The target was the CheW-like domain-containing protein from Hahella.

Target sequence: MQGGEDIQLLVFRLDDRPYAVELARVRKVFRAAAINPLPLGPRVICGVLNMRGRPVPVADLRLRLGLPSRVTALEDRFLWVSADAMDLILTCDSVDGVSVFPRSTMLDGAEIPERPPVLKGVVCLPDGVLYINDPDTLLNLREKEELAYALAEHDE

Starting minibinder sequence: MKLEEILLFKNEDDELVFAARVNEDTYIAIKLFYDDDEDDYVLKISKIKDLDDVDDLPDDNSFYVGDDKEEAEDFFLKSAPNMIKFYVR

Predicted complex (target, then binder):
């Protein structure tokens, strides 16, 4: 049940700039919580949170997007999202809510010059762009293997 | 979306509901409520043919918005108009 010519996006912010993820991927939006360490995990993974009895990795979206690092604040938000290999939690400064855009305003990631590898695409706005993140490509193959190993060690 | 376009509005402790008509026999219902089993607020949206179905919306277009009532309600009120418009257009 959806509009075929439009895309629903959960819009969030990092350093007051808008980013998005497809709403269909979102399981939960919640306040930042204390992250449990995950030894041997890839650098992009801050640790894990226990979500309904499962450890779900927390990814440092700033590192992947090439943004300056900063310490998680109490007012930050976490986004629990589905991905092909496993669920992930993304970190952000705040959440704007759900917005809908015509697909005609979207450029596919393959058409974007100098794109970060994690982008699904962008929505072109009058004053800039809205980057749409793709949880499936957030981690490269090596990072996925390191994460799987670390999770197996964690769950022994 | 203007208030006069909403066919059903419910505002109770721990539950908010909007419903709007799409056509003669179809409505869009969106609901925020506290899920006691998960200890979280959940947002659900669905097309329904009977307004009484708001009491039991399917899970296939749902996600959780945390355990803070004020923040969940703020998220719902900011997002619901856009989410309803997605199905009306």
């Amino acid at each position: 049940m959806q509009g075929g010519e439009d895309i629903q996006l959960l819009v969030f912010r990092l350093d007051d700039r808008p980013y998005a993820v497809e709403l269909a991927r979102v399981r939960k939006v919640f306040r930042a919580a204390a992250i449990n360490p995950l030894p041997l995990g890839p650098r992009v993974i801050c640790g894990v949170l226990n979500m309904r009895g499962r450890p779900v990795p927390v990814a440092d979206l700033r590192l992947r997007l090439g943004l300056p690092s900063r310490v998680t604040a109490l007012e930050d938000r976490f986004l629990w999202v589905s991905a092909d290999a496993m669920d992930l939690i993304l970190t952000c400064d705040s959440v704007d809510g759900v917005s809908v855009f015509p697909r005609s305003t979207m450029l596919d990631g393959a058409e974007i010059p100098e794109r970060p590898p994690v982008l699904k695409g962008v929505v072109c706005l009058p004053d800039g762009v809205l980057y749409i993140n793709d949880p499936d490509t957030l981690l490269n193959l090596r990072e996925k293997e390191e994460l799987a190993y670390a999770l197996a060690e964690h769950d022994e | 979306m203007k208030l006069e376009e909403i066919l059903l509005f419910k505002n109770e402790d721990d539950e908010l509901v909007f419903a709007a008509r799409v056509n003669e026999d179809t409505y869009i219902a969106i609901k925020l409520f506290y899920d006691d089993d998960e200890d979280d607020y959940v947002l659900k949206i669905s097309k329904i043919k009977d307004l009484d179905d708001v009491d039991d919306l399917p899970d296939d277009n749902s996600f959780y918005v945390g355990d803070d009532k004020e923040e969940a309600e703020d998220f719902f009120l900011k997002s619901a108009p856009n989410m309803i418009k997605f199905y009306v257009r």

All structures were generated by a model, and all effects on binding were predicted from them, not measured.

The first mutant combined I28V, F63Y and F75Y, which greatly weakened predicted binding. In the parent, Phe63 lay against the target's Leu23, Val26 and Arg27, and Phe75 against its Leu10, Val95, Gly97 and Val98, while Ile28 made no lasting contact. The mutant could not be placed reliably. Burying new hydroxyls on these largely nonpolar surfaces may have been costly, though no swap was tested alone.

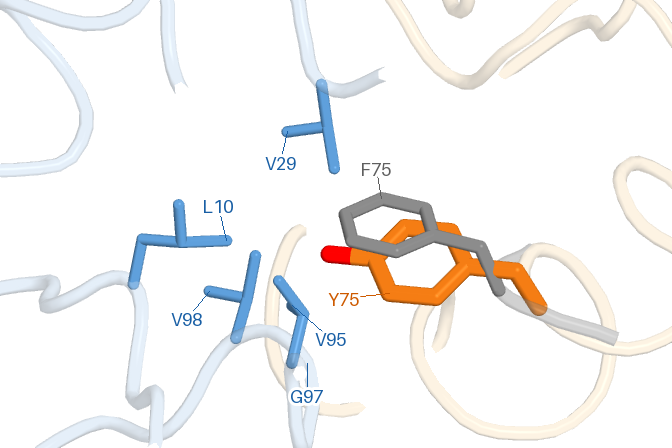
F75Y overlaid on the parent's pose, with the old side chain gray, the new one orange, and target residues including Leu10, Val95 and Val98 blue. Here and below, any dashes link polar atoms that lie close in one sampled model; only those that persist from model to model count as bonds in the text.

Against the target, the F63D, S79W and N82I form was predicted to perform far worse than the parent. No convincing complex emerged. The binder's Ser79 and Asn82 had hydrogen-bonded to the backbone of target Val98, a job ill suited to bulky tryptophan or nonpolar isoleucine. Aspartate at binder position 63 also put a charge where a ring had packed.

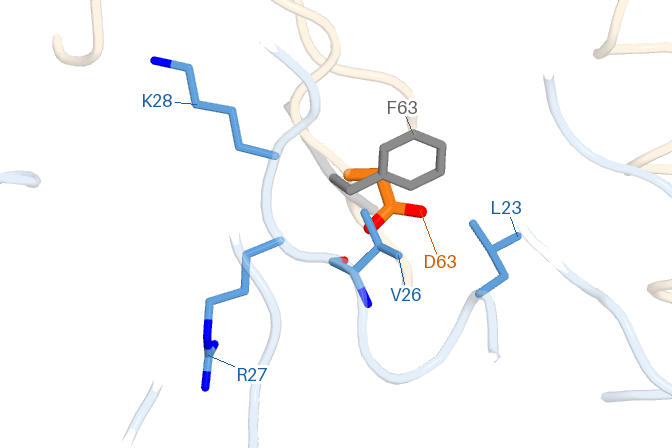
F63D overlaid on the parent's pose, with target Leu23, Val26, Arg27 and Lys28.

For Y64M, D68Y and F86Y, the computed verdict was strongly beneficial, and this mutant became the parent. Binder Met64 kept the backbone hydrogen bonds to target Arg27 and Val29 and the packing against Lys28, and its flexible side chain also reached target Trp80. Binder Tyr86 settled on the target's Phe101 and Leu125, whereas phenylalanine had touched its N-terminal segment and Val100. D68Y gave up a salt bridge to target Arg31.

The binder also shifted, bringing its Ile45 onto target Leu23 and Val98 and its Lys47 into a salt bridge with target Asp6. These gains apparently outweighed the losses, which included the bridge from binder Glu71 to target Arg77.

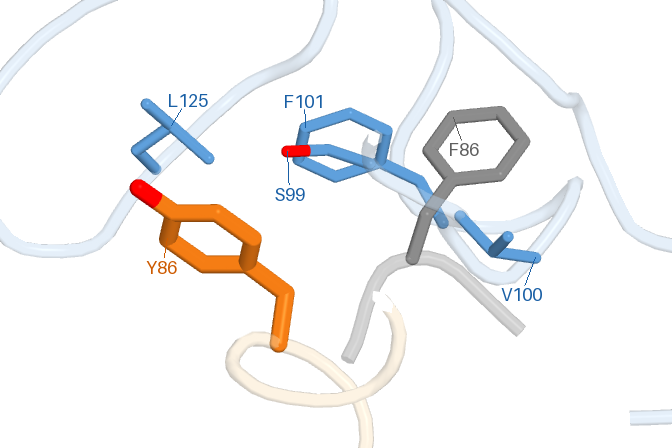
F86Y with the old binder overlaid on the new pose, beside target Val100, Phe101 and Leu125.

With K47R, V88L and R89N, predicted affinity diminished versus the parent. The binder moved, and its Arg47 hydrogen-bonded to target Gln2 in place of lysine's bridge to Asp6. Binder Asn89 picked up a hydrogen bond to that aspartate, while position 88 stayed uninvolved. The binder's Ile45 left target Leu23 and Val98, so the cost may have lain in the altered pose.

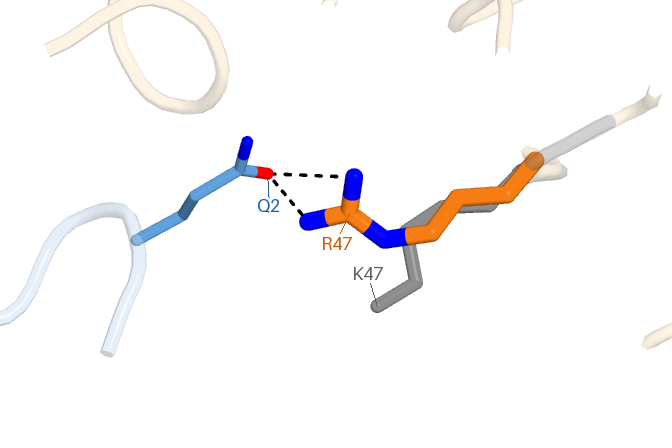
K47R with the old binder overlaid on the new pose, beside target Gln2.

What E71Y, S79A and Y87T did to modelled binding was weaken it severely. Binder Tyr71 touched target Arg31 and hydrogen-bonded to Arg77, but lacked the charge for glutamate's salt bridge to Arg31. Ala79 lost serine's hydrogen bond to the backbone of target Val98. The binder's Tyr87 had covered target Val100, Phe101 and Pro102 and bonded to Asp6, none of which the small threonine maintained. Any of these losses could have contributed.

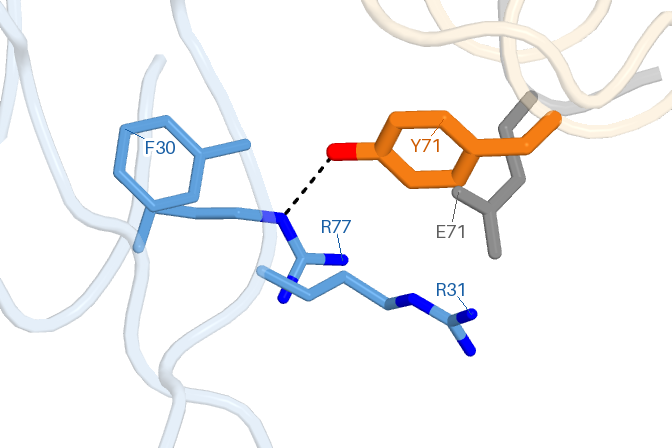
E71Y beside target Phe30, Arg31 and Arg77.

The D36E, M64Y and Y86F form performed far worse than the parent in prediction. Binder Tyr64 preserved the backbone pairing but lost target Trp80, and Phe86 left target Phe101 and Leu125 for Asp6 and Val100 as the pose changed. Binder position 36 had no stable contact either way. Since Tyr68 was still present, the earlier gain probably owed most to Met64, Tyr86 or both.

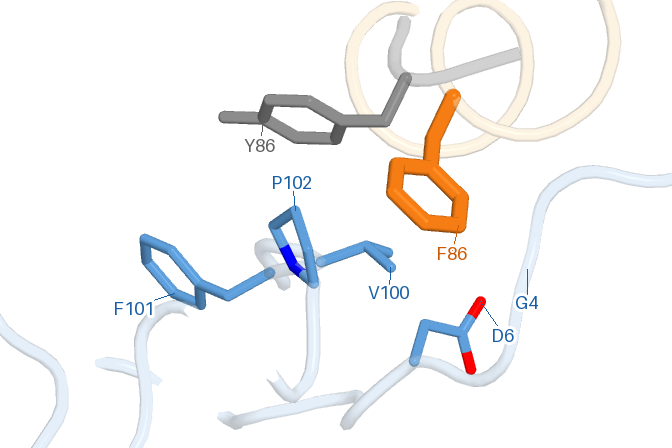
Y86F with the old binder overlaid on the new pose, beside target Asp6, Val100 and Phe101.

The computed verdict on D40I, M64L and N82I was strongly detrimental. The mutant had no dependable pose. Isoleucine could not replace the salt bridges from binder Asp40 to target Lys28 and Arg52, and branched leucine may have fitted against target Trp80 less well than methionine. Binder Asn82 had only grazed the target in this parent.

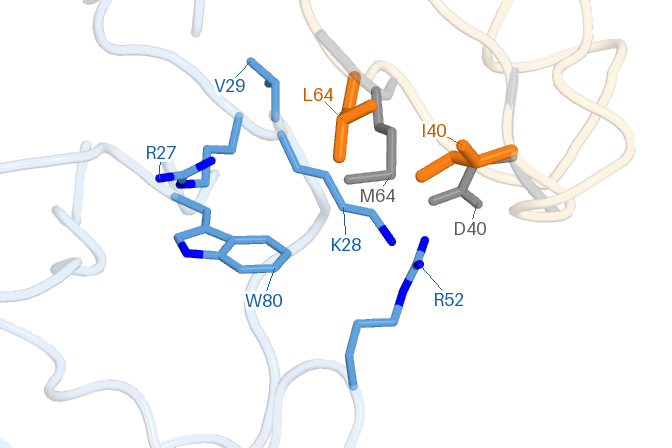
M64L and D40I overlaid on the parent's pose, with target Lys28, Arg52 and Trp80.

Expected affinity fell far below the parent's with E38M, M64Q and G66A. The complex was too uncertain to read, but the old contacts suggested causes. Binder Glu38 had supplied a countercharge to target Arg52, and Met64 a nonpolar partner for target Trp80. The methyl added at binder position 66 may also have crowded nearby target Lys28 and Val29.

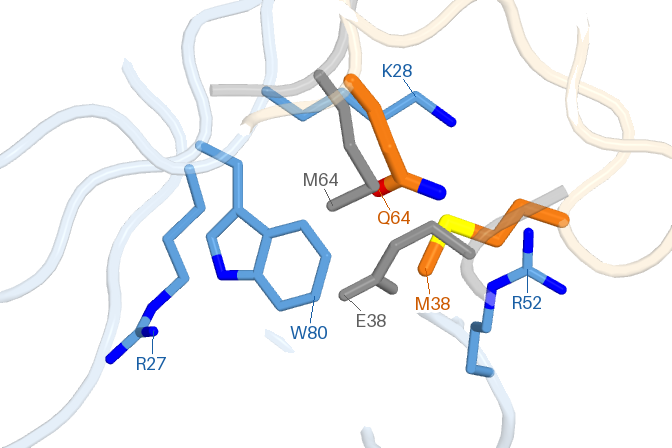
M64Q and E38M beside target Lys28, Arg52 and Trp80.

Together, E38R, D40I and V65L sharply weakened predicted binding. No reliable placement was found. The binder lost the carboxylates facing target Lys28 and Arg52 and gained a positive charge there, plausibly turning attraction into repulsion. Its Val65 had merely brushed target Val29, leaving leucine's part unclear.

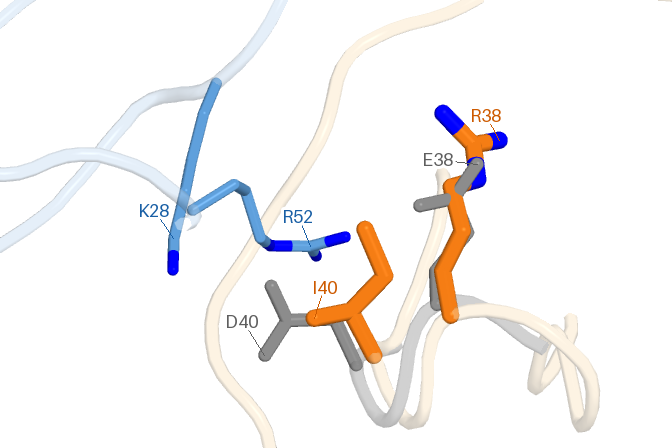
E38R and D40I overlaid on the parent's pose, with target Lys28 and Arg52.

Against the target, the I45L, K47A and V65A form was modelled as far worse than the parent. Its pose was unresolved. Alanine could not preserve the bridge from binder Lys47 to target Asp6, and I45L reshaped the side chain resting on target Leu23 and Val98. Trimming binder Val65 might also have destabilized the pairing strand, since alanine suits strands less well than valine.

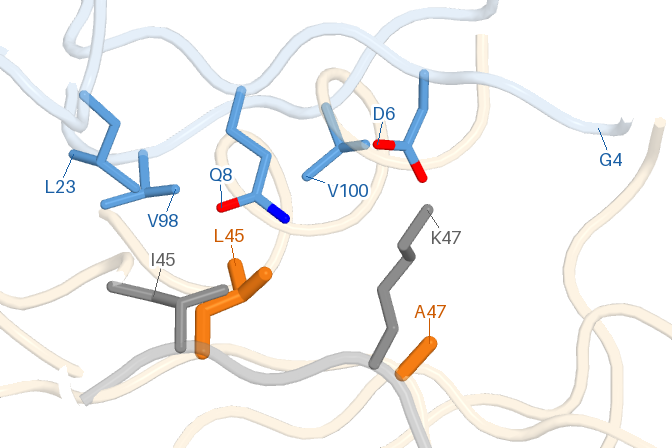
K47A and I45L overlaid on the parent's pose, with target Asp6, Leu23 and Val98.

For E71D, Y87F and R89N, the predicted verdict was beneficial, and all three swaps passed into a new parent. Binder Asp71 formed salt bridges with target Arg31 and Arg77, where the longer glutamate had engaged only Arg31. Phe87 gave up the hydrogen bond to target Asp6 but stayed on Val100, Phe101 and Pro102, suggesting that the ring mattered more than the hydroxyl. Binder position 89 remained free of lasting contacts. Elsewhere, binder Phe75 gained packing against target Leu10 and Val98, which may also have helped.

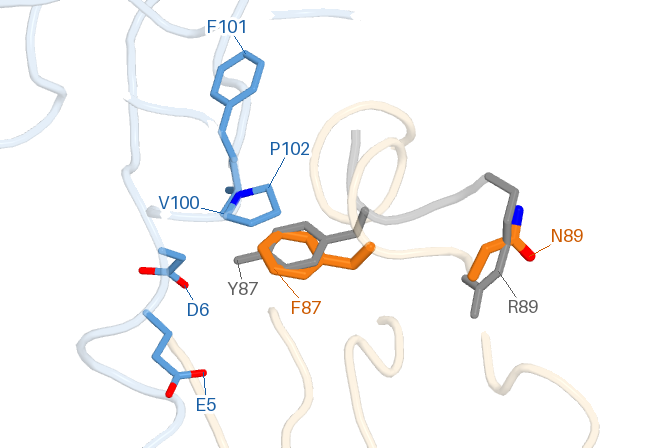
Y87F and R89N beside target Asp6, Val100, Phe101 and Pro102.

With I28V, N61S and F63I, computed affinity dropped below that of the new parent. Each side chain became smaller, and the binder shifted. Its Val28 no longer reached target Val100, and Ser61 lost asparagine's hydrogen bond to target Gln8 and its contact with Leu23. Binder Phe63 had spanned target Leu23, Val26, Arg27, Val29 and Val98, whereas isoleucine retained only Leu23. Thinner packing was the likely cause.

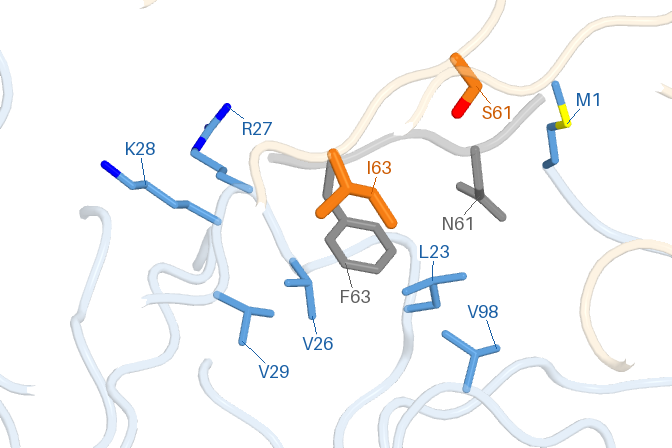
F63I and N61S beside target Leu23, Val26, Arg27, Val29 and Val98.

The swaps N11S, K47R and D50S left predicted binding about as it was, and the parent was kept. Binder positions 11 and 50 made no regular contact before or after. Arg47 preserved the salt bridge to target Asp6, as it had not in the earlier K47R mutant, so either positive side chain seemed acceptable provided that the pairing survived.

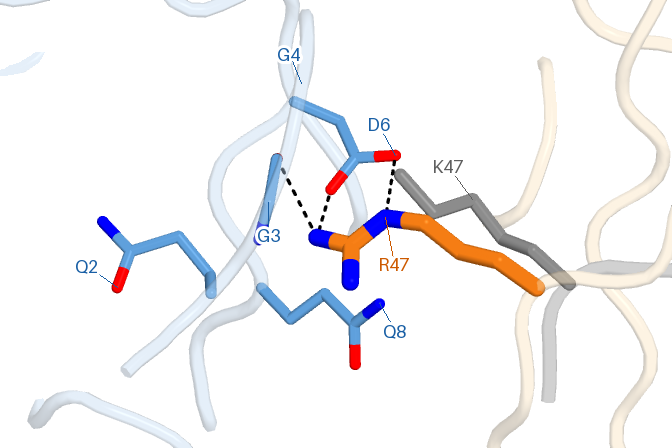
K47R beside target Gln2, Asp6 and Gln8.

The E4D, I45A and F63I form was expected to perform worse than the parent. Binder Ala45 fell short of target Leu23 and Val98, and Ile63 touched only target Val26. Binder position 4 had no persistent contact in either form. Both mutants containing F63I thus lost ground, consistent with a need for the broad ring, although each also shortened another packing residue.

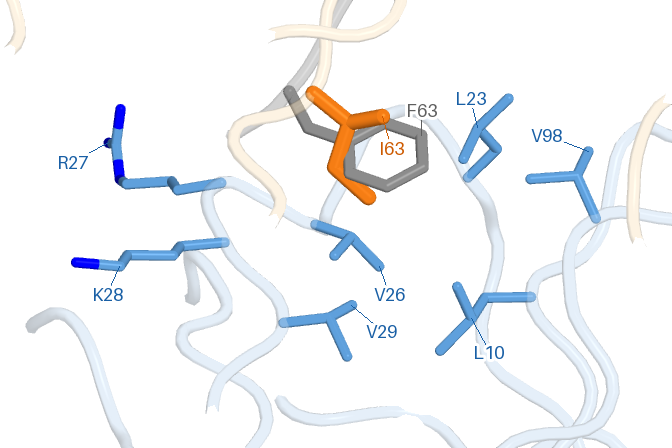
F63I beside target Leu23, Val26, Arg27, Val29 and Val98.

On F75Y, N82M and Y86S, the modelled verdict was strongly detrimental. No trustworthy pose resulted. Binder Phe75 had sat among target Leu10, Val29, Val95, Gly97 and Val98, where a hydroxyl may again have been unwelcome. Yet Y86S also removed the ring lying on target Phe101 and Leu125, and N82M replaced a polar neighbour of target Ser99, so no single swap could be blamed.

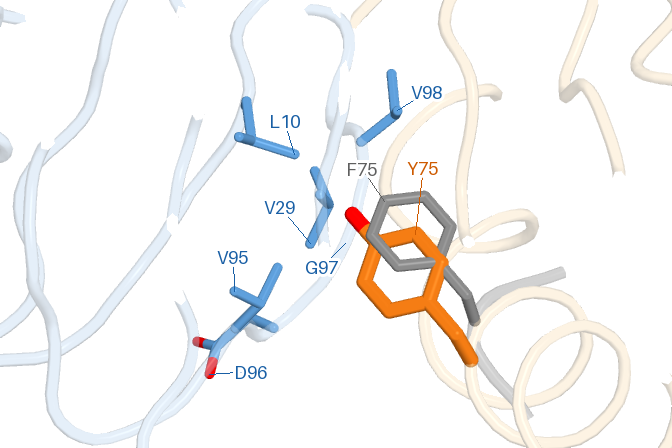
F75Y overlaid on the parent's pose, with target Leu10, Val29, Val95 and Val98.

The best design overall carried Y64M, D68Y, E71D, F86Y, Y87F and R89N. It was predicted to bind far better than the starting minibinder, through a confidently modelled interface.

Final sequence: MKLEEILLFKNEDDELVFAARVNEDTYIAIKLFYDDDEDDYVLKISKIKDLDDVDDLPDDNSFMVGDYKEDAEDFFLKSAPNMIKYFVN

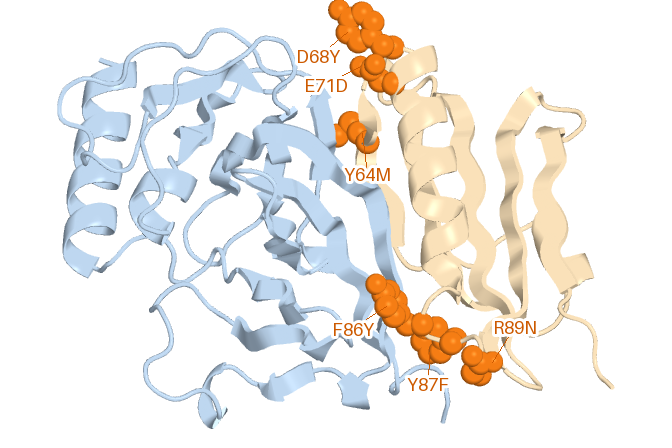
The final complex, with the target pale blue, the binder pale orange and the side chains changed from the start as orange spheres.

The predictions favored a binder that paired a strand with the backbone of target Arg27 and Val29 and covered the nonpolar surface nearby. On that strand they favored Phe63, spread from target Leu23 to Val98, and Met64, reaching target Trp80, with Ile45 packing from the adjacent strand. The binder's helix offered Phe75 to the patch around target Leu10, and small, polar Ser79 to the backbone of target Val98. Beyond it, aromatic rings at binder positions 86 and 87 covered target Val100, Phe101, Pro102 and Leu125.

Around this packing, the favored charges complemented the target's: acids at binder positions 38 and 40 for the Lys28 and Arg52 patch, aspartate at 71 for Arg31 and Arg77, and a positive side chain at 47 for Asp6. The predictions disfavored mutants that removed or reversed those charges, shrank the packing residues, or added polar groups at binder positions 63 and 75. Because the swaps always came in groups, each preference for a single position remained an inference.